Researcher: The target is a YqcC-like domain-containing protein from Marinomonas: MNTAYPMHSRLAELLINVEMVMREGGLWECEPPSEQAMQSNVPFCVDTMSFAQWLRYIMVEKFKVLIEHGAPLPKQCHVSPMAVEAFKEMDPTVLKNLVKRLDKIDQHLSSQTLSDNSVS

The starting antibody Fv is: VH: QVQLVQSGAEVKKPGASVKVSCKASGYTFLVYEIHWVRQAPGQGLEWMGYIRPRTGVSKYAQNFQDRVTMTRDTSISTAYMELSRLRSDDTAVYYCARYLYFRGSPYGLDYWGQGTTVTVSS VL: DIVMSQSPSSLSASVGDRVTITCKSSQSLYNWFLNVNELAWYQQKPGKSPKLLIYWASSRASGVPDRFSGSGSGTDFTLTISSLQPEDFATYYCQQEYSAYTFGQGTKLEIK

A model of the two together, with the target as the first chain:
């Protein structure tokens, strides 16, 4: 556990919760995208993979890299709205649970300050 | 199709408060942030803050932090901005606008309300 | 807060001209996570609400004519109008979305 980086430690906890909800909802068991699909220059890779694949193989992995290195985290995050749209046809209970967890990530990252003069 | 309809013009005295409403239609209200932006006469655009309708979470620009409150009523798809302790330099047109997050769509203020003129005079 | 500076503050141009407007931010607007620059451009005509033109520095919003283009990355961004039309005379604003949502001071484009 890395207590020197409380923002990163909290994000790691939130990612565990996202994985748990994705597993419970049957979203975690998706095929890895091809190497070519991973090289998309389109945000969220909407042209090459499903949103479940993006969550598991792009978002979670990129955040793990940032956590491992104590690197600066994104200051704005809007993943939850993407999930609402991408999964609008799925079981409403599964979607609600996933969206709730992604909201916490979005709010956690969007509440960050660039300096001591920000109020969140 | 997508519309943001704001409440009418207000005339206030210094020290009063004003509450502007913004009613959304033509889209899923809960999915998009509602931002508030003002423009004093002859001046540029000034971002005031946003609210996320589904959670009620808001974030304010630093210079409005102690005077502004942003709320919403999800049952009528309406956002509100209240500015207290009004001064003459708060005279401006106040806009609401939605922030789009849709897959493959802009990350920007894509639809704006018509604006609400607030005049603060002694 | 990220400071946004536009130049020029105003300019005069003729129908058919190519114009460029620049916008500089005090910090990089590059989002490594999404691989985009979080900058938008808006057009505003007198007495009207602003209209989104460009998002993510270079992507045109729906319904925006091909003559509008955005470019740049990091801290330096440009809006280009390739062949001015009479309806393009307006004030243009950039906006950063990286941390908060700060606007530049605007560039007024006038017919001459």
């Amino acid at each position: 556990m890395n207590t020197a980086y409380p923002m990163h430690s909290r994000l790691a906890e939130l990612l565990i919760n996202v994985e748990m909800v994705m597993r419970e909802g049957g979203l975690w068991e998706c095929e890895p995208p091809s190497e070519q699909a991973m090289q998309s220059n389109v945000p969220f890779c909407v042209d090459t993979m499903s949103f479940a694949q993006w969550l598991r193989y792009i978002m979670v992995e990129k955040f793990k890299v940032l956590i491992e290195h104590g690197a600066p985290l994104p200051k704005q995050c809007h993943v939850s709205p993407m999930a609402v749209e991408a999964f609008k046809e799925m079981d409403p209970t599964v979607l609600k649970n996933l969206v709730k967890r992604l909201d916490k990530i979005d709010q956690h990252l969007s509440s960050q300050t660039l300096s001591d003069n920000s109020v969140s | 199709q997508v519309q943001l309809v704001q409440s009418g013009a207000e005339v206030k005295k210094p020290g009063a408060s004003v509450k502007v409403s913004c009613k959304a239609s033509g889209y899923t209200f809960l999915v998009y942030e509602i931002h508030w932006v003002r423009q004093a006469p002859g001046q540029g655009l000034e971002w005031m803050g946003y609210i996320r309708p589904r959670t009620g979470v808001s974030k304010y620009a630093q210079n409005f932090q102690d005077r502004v409150t942003m709320t919403r009523d999800t049952s009528i798809s309406t956002a509100y901005m209240e500015l207290s302790r009004l001064r003459s330099d708060d005279t401006a047109v106040y806009y609401c606008a939605r922030y789009l997050y849709f897959r493959g769509s802009p990350y920007g203020l894509d639809y704006w309300g018509q604006g609400t003129t607030v005049t603060v005079s002694s | 807060d990220i400071v946004m500076s536009q130049s020029p503050s105003s300019l005069s141009a003729s129908v058919g001209d190519r114009v460029t407007i620049t916008c500089k931010s005090s910090q990089s607007l590059y989002n490594w996570f999404l691989n985009v620059n979080e900058l938008a451009w808006y057009q505003q005509k007198p007495g009207k609400s602003p209209k989104l033109l460009i998002y993510w520095a270079s992507s045109r919003a729906s319904g925006v004519p091909d003559r509008f283009s955005g470019s740049g990355s990091g801290t330096d961004f440009t809006l280009t109008i390739s062949s001015l039309q009479p309806e393009d005379f307006a004030t243009y604003y950039c906006q950063q979305e990286y941390s908060a949502y700060t606007f530049g001071q605007g560039t007024k484009l006038e017919i001459k």

Where do they meet?

Modeller: All structures and outcomes here come from computational prediction, with no laboratory measurement. H: and L: mark the antibody's heavy and light chains, target residues have no prefix, and numbering is sequential along each chain.

L:Phe33 in CDR-L1 sits against a largely hydrophobic patch around Trp54 and Phe63. The heavy chain supplies polar contacts: H:Glu33 hydrogen-bonds to His78, and H:Arg54 forms a salt bridge with Asp103.

Researcher: Take L:Phe33Gly/L:Leu34Asp. The phenylalanine covers that patch, and the leucine rests on Phe44. Is predicted binding worse or better?

Modeller: Worse. No reliable pose emerges, probably because hydrophobic cover is lost and a charge arrives beside an aromatic ring.

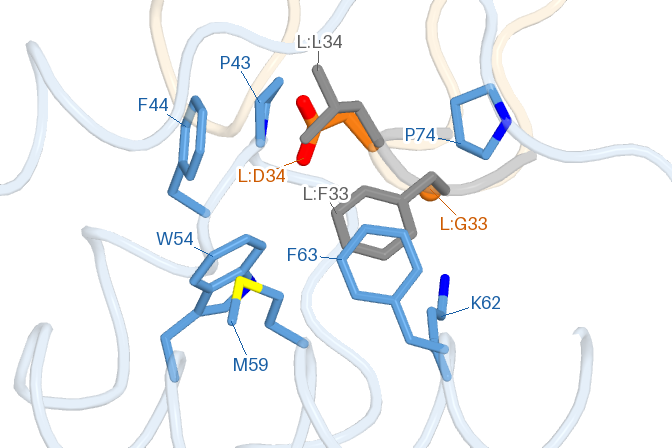
L:Phe33Gly/L:Leu34Asp near Phe44, Trp54 and Phe63, with old side chains gray, new ones orange and target residues blue. Each close-up shows one of several predicted models, with close polar atoms joined by dashes; the text counts only contacts that most of the models share.

Researcher: L:Asn31Ile/L:Phe33Val changes the same phenylalanine and an asparagine grazing Gln76. Does this mutant rank better, worse or the same?

Modeller: Worse, with its placement uncertain. Valine may be too short for the patch, though either mutation could be responsible.

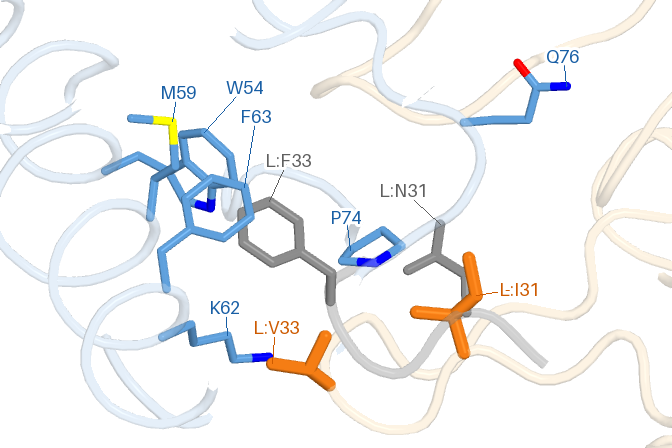
L:Asn31Ile/L:Phe33Val with Trp54, Phe63 and Gln76.

Researcher: H:Arg52 hydrogen-bonds to Ser110, and H:Arg103 leans on Val46. Good or bad for modelled binding: H:Arg52Asp/H:Arg103Leu?

Modeller: Very bad, leaving no dependable contacts. Reversing a CDR-H2 charge near the acidic Asp106 plausibly causes repulsion.

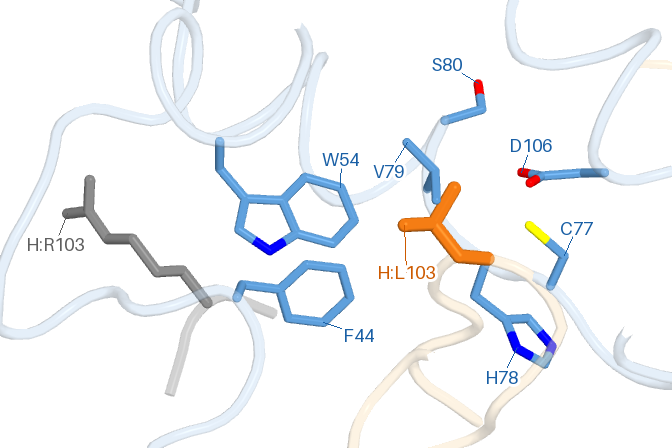
H:Arg103Leu with Phe44, Trp54 and His78.

Researcher: H:Thr55 brushes Asp103, while H:Tyr101 in CDR-H3 lies against His78 and Pro81. Is the prediction worse or better with H:Thr55Asn/H:Tyr101Met?

Modeller: Worse. The geometry is unresolved, but flexible methionine may substitute poorly for a flat ring.

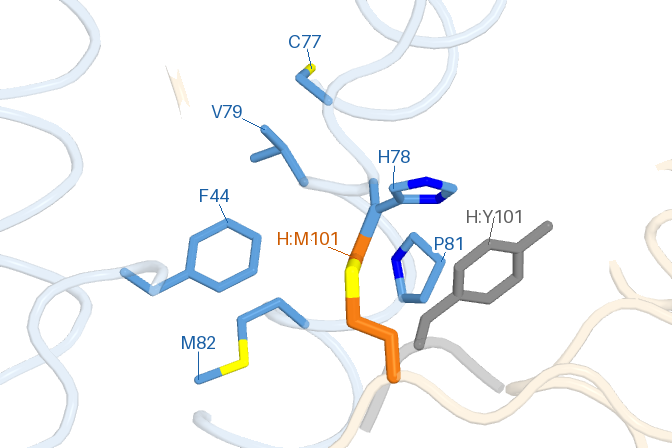
H:Tyr101Met beside His78 and Pro81.

Researcher: L:Leu34 meets Phe44, and L:Asn35 just reaches Asn41. How does L:Leu34Phe/L:Asn35Ile compare with the start?

Modeller: It ranks far worse, without a credible pose. Extra bulk and a lost polar group might disturb the fit of CDR-L1.

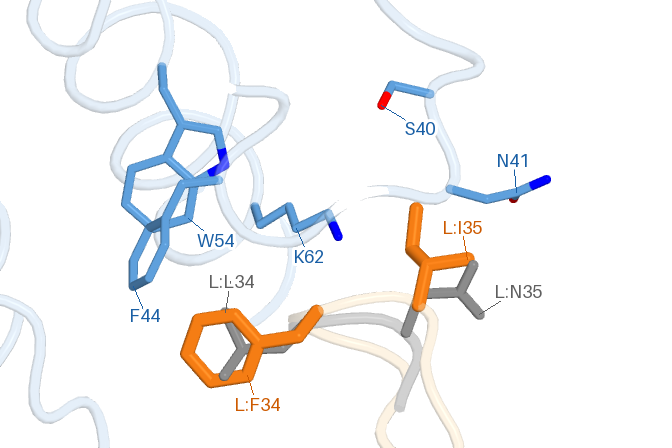
L:Leu34Phe/L:Asn35Ile with Asn41, Phe44 and Lys62.

Researcher: H:Phe102 contacts Glu85. L:Trp32 touches Lys62 and Leu66, and its backbone hydrogen-bonds to Lys62. Is H:Phe102Pro/L:Trp32Lys good or bad?

Modeller: Very bad for predicted binding, and the arrangement is uncertain. Proline could distort CDR-H3, while lysine puts a like charge near Lys62.

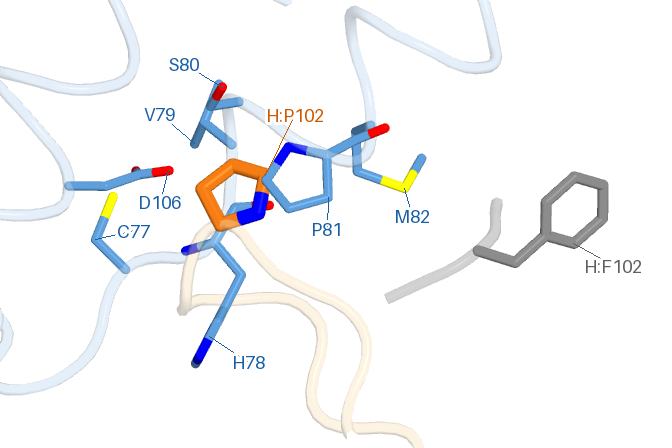
H:Phe102Pro with His78, Pro81 and Met82.

Researcher: H:Glu33 bonds to His78, and L:Glu97 skims Gln76. Should we expect worse or better binding from H:Glu33Gln/L:Glu97Ala?

Modeller: Far worse. There is no trustworthy interface to inspect, but His78 may prefer a carboxylate to an amide.

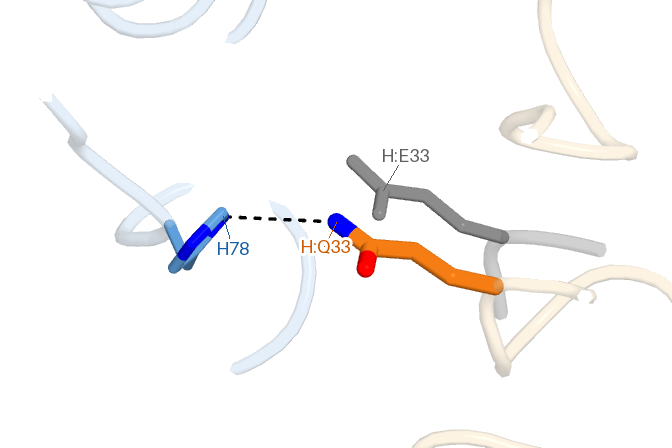
H:Glu33Gln beside His78.

Researcher: H:Arg52Lys/L:Trp56Met changes the partner of Ser110 and a CDR-L2 tryptophan lying on Pro43. Better, worse or the same?

Modeller: About the same in predicted binding, so the start remains the working design. Methionine still covers Pro43, while lysine only grazes Cys77, His78 and Asp106. The pose shifts, and H:Tyr107 leaves Phe44. Keeping the positive charge and the hydrophobic contact may make the pair tolerable.

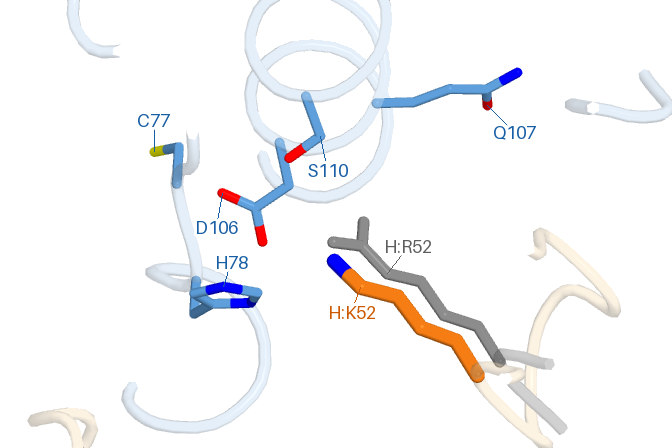
H:Arg52Lys with His78, Asp106 and Ser110.

Researcher: L:Phe33 touches Trp54, Met59, Lys62, Phe63 and Pro74, with a backbone hydrogen bond to Lys62, and L:Trp56 covers Pro43. Good or bad for computed binding: L:Phe33Leu/L:Trp56Met?

Modeller: Good, and this becomes the working design. Leucine keeps those contacts except Pro74 and the backbone bond, and methionine retains Pro43. Nearby, L:Leu34 gains Trp54 and L:Asn35 hydrogen-bonds to Lys62. The smaller leucine may let the loop settle closer, though its effect is not isolated.

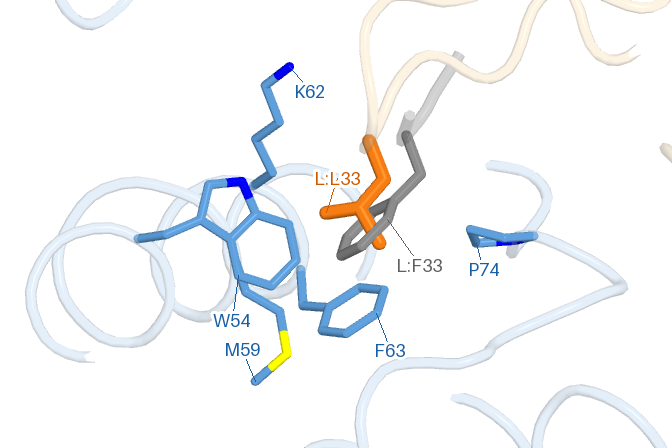
L:Phe33Leu with Trp54, Met59, Lys62 and Phe63.

Researcher: H:Arg52 now bonds to His78 and the Cys77 backbone, and forms a salt bridge with Asp106. H:Tyr101 hydrogen-bonds to His78 and still meets Pro81. Is H:Arg52Glu/H:Tyr101Asp predicted to bind worse or better?

Modeller: Far worse, with no settled pose. Glutamate would probably repel Asp106, and aspartate cannot reproduce the ring's packing.

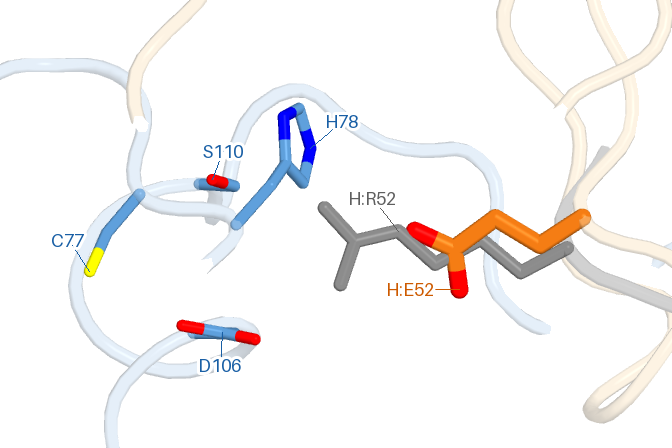
H:Arg52Glu with Cys77, His78 and Asp106.

Researcher: H:Arg54 engages Ser80 and Asp103, and L:Leu33 occupies the hydrophobic patch. How does H:Arg54Lys/L:Leu33Phe rank against the working design?

Modeller: Far worse, and its contacts cannot be assigned. Lysine may fail to bridge both of arginine's partners, while phenylalanine may undo the loop's closer fit.

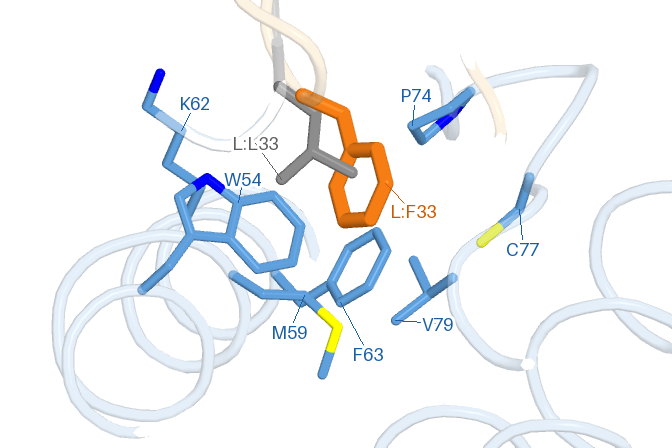
L:Leu33Phe with Trp54, Phe63 and Pro74.

Researcher: H:Thr55 hardly reaches Asp103, and L:Ser99 in CDR-L3 brushes Lys75 and Gln76. Is H:Thr55Gln/L:Ser99Ala good or bad for expected binding?

Modeller: Good, so both mutations carry forward. Glutamine lies against Asp103 and hydrogen-bonds to it, and alanine rests on Lys75, although H:Arg52 loses its salt bridge to Asp106. Longer polar reach and a small nonpolar contact apparently outweigh that loss.

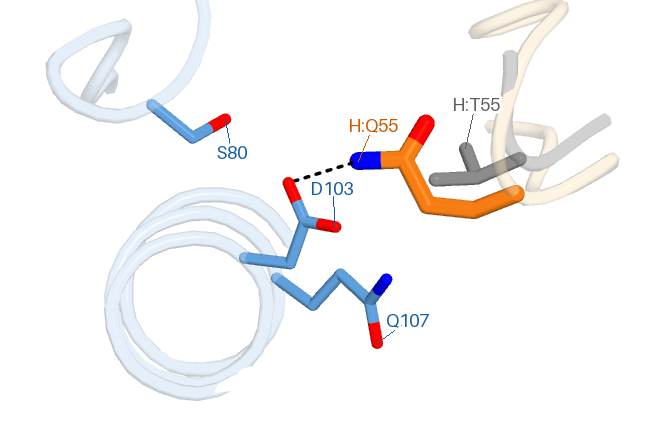
H:Thr55Gln with Ser80, Asp103 and Gln107.

Researcher: H:Tyr101Asp/L:Met56Trp replaces the ring on His78 and Pro81 and the methionine on Pro43. Is modelled binding worse or better?

Modeller: Worse. Tryptophan keeps Pro43 and aspartate keeps Pro81, but the tyrosine's packing and hydrogen bond with His78 disappear, which is the likelier cause.

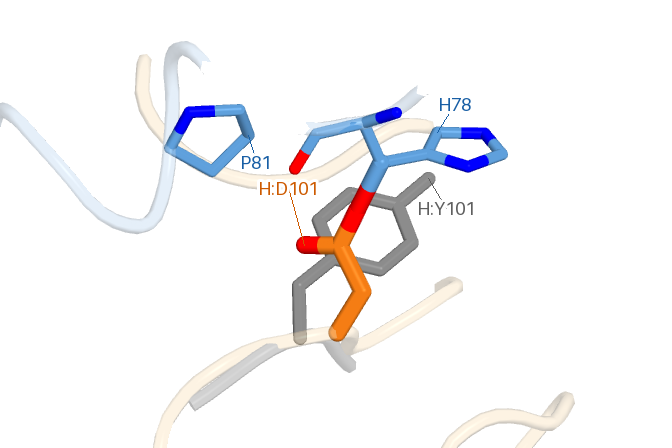
H:Tyr101Asp beside His78 and Pro81.

Researcher: H:Glu33Asp/H:Tyr101Asp alters residues that both hydrogen-bond to His78. Is the prediction better, worse or the same?

Modeller: Far worse, with no convincing placement. The shorter acid may fall short of His78 just as the ring's support is removed.

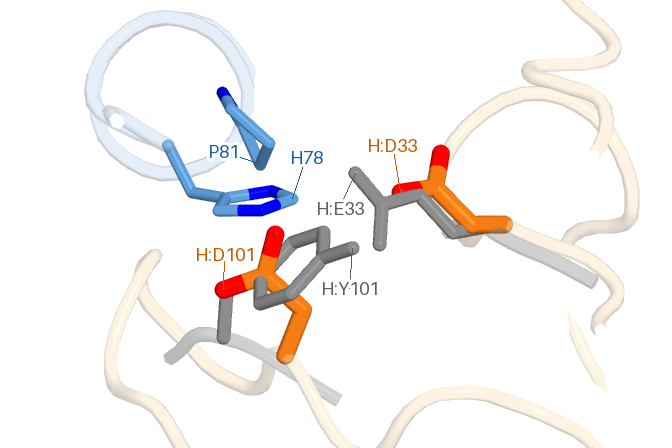
H:Glu33Asp/H:Tyr101Asp with His78 and Pro81.

Researcher: H:Arg103 now only grazes Val46, while L:Trp32 spans Lys62, Val65 and Leu66. Good or bad for predicted binding: H:Arg103Leu/L:Trp32Lys?

Modeller: Very bad, and the pose is unreliable. Losing tryptophan's broad surface seems the stronger explanation, but each mutation has appeared in another poor mutant, and neither alone.

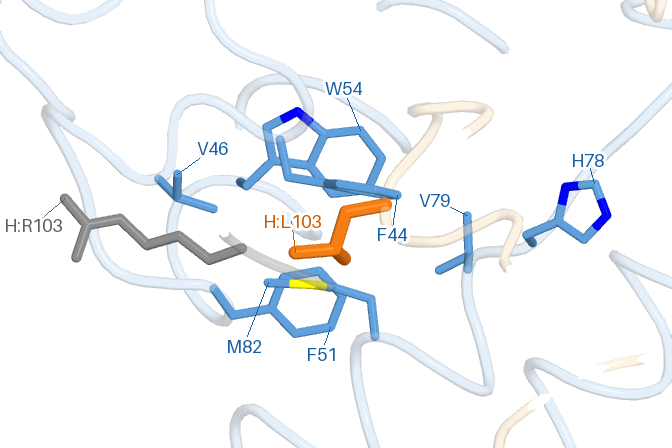
H:Arg103Leu with Phe44, Val46 and Phe51.

Researcher: L:Leu33 contacts Trp54, Met59, Lys62 and Phe63, and L:Val36 touches Pro43. Does L:Leu33Ile/L:Val36Ile rank better, worse or the same?

Modeller: Better, and it becomes the working design. L:Ile33 keeps all but Met59, and L:Ile36 stays on Pro43. The contacts do not explain the gain, though a subtler match of shape might.

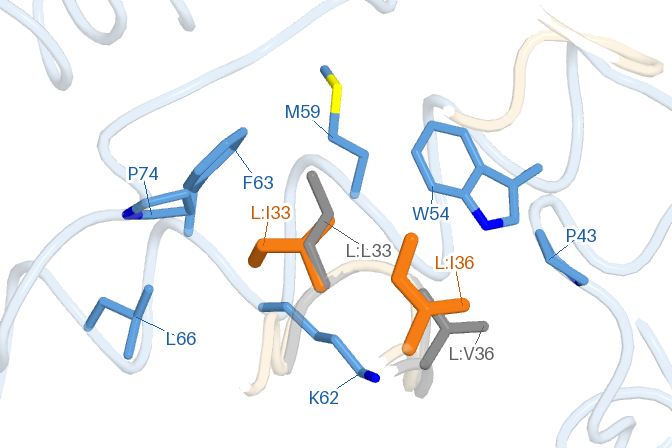
L:Leu33Ile/L:Val36Ile with Pro43, Trp54, Lys62 and Phe63.

Researcher: Which design ranks highest overall?

Modeller: That one, which is predicted to bind far better than the start and has a confidently modelled interface. It carries H:Thr55Gln/L:Phe33Ile/L:Val36Ile/L:Trp56Met/L:Ser99Ala: VH: QVQLVQSGAEVKKPGASVKVSCKASGYTFLVYEIHWVRQAPGQGLEWMGYIRPRQGVSKYAQNFQDRVTMTRDTSISTAYMELSRLRSDDTAVYYCARYLYFRGSPYGLDYWGQGTTVTVSS VL: DIVMSQSPSSLSASVGDRVTITCKSSQSLYNWILNINELAWYQQKPGKSPKLLIYMASSRASGVPDRFSGSGSGTDFTLTISSLQPEDFATYYCQQEYAAYTFGQGTKLEIK

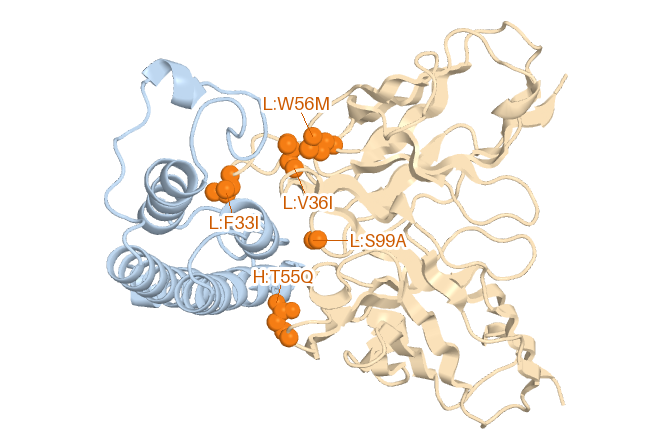
The final complex, with the target pale blue, the binder pale orange and side chains that differ from the start as orange spheres.

Researcher: What does this target want from a binder?

Modeller: The predictions favor a mostly hydrophobic light-chain surface: medium-sized, branched L:Ile33 against Trp54 and Phe63, flanked by aromatic L:Trp32 and aliphatic L:Leu34. L:Ile36 and L:Met56 cover Pro43, small L:Ala99 meets Lys75, and L:Asn35 and L:Tyr101 hydrogen-bond to Lys62 and Gln76 respectively.

On the heavy chain, they favor acidic H:Glu33 and aromatic H:Tyr101 around His78, a positive side chain such as H:Arg52 near Cys77 and Ser110, and the long polar reach of H:Arg54 and H:Gln55 toward Asp103.

They disfavor acids replacing H:Arg52 or H:Tyr101, charges replacing L:Trp32 or L:Leu34, glycine or valine on the hydrophobic patch, and shortening or neutralizing H:Glu33. Since every mutant pairs mutations, each single-position preference remains an inference.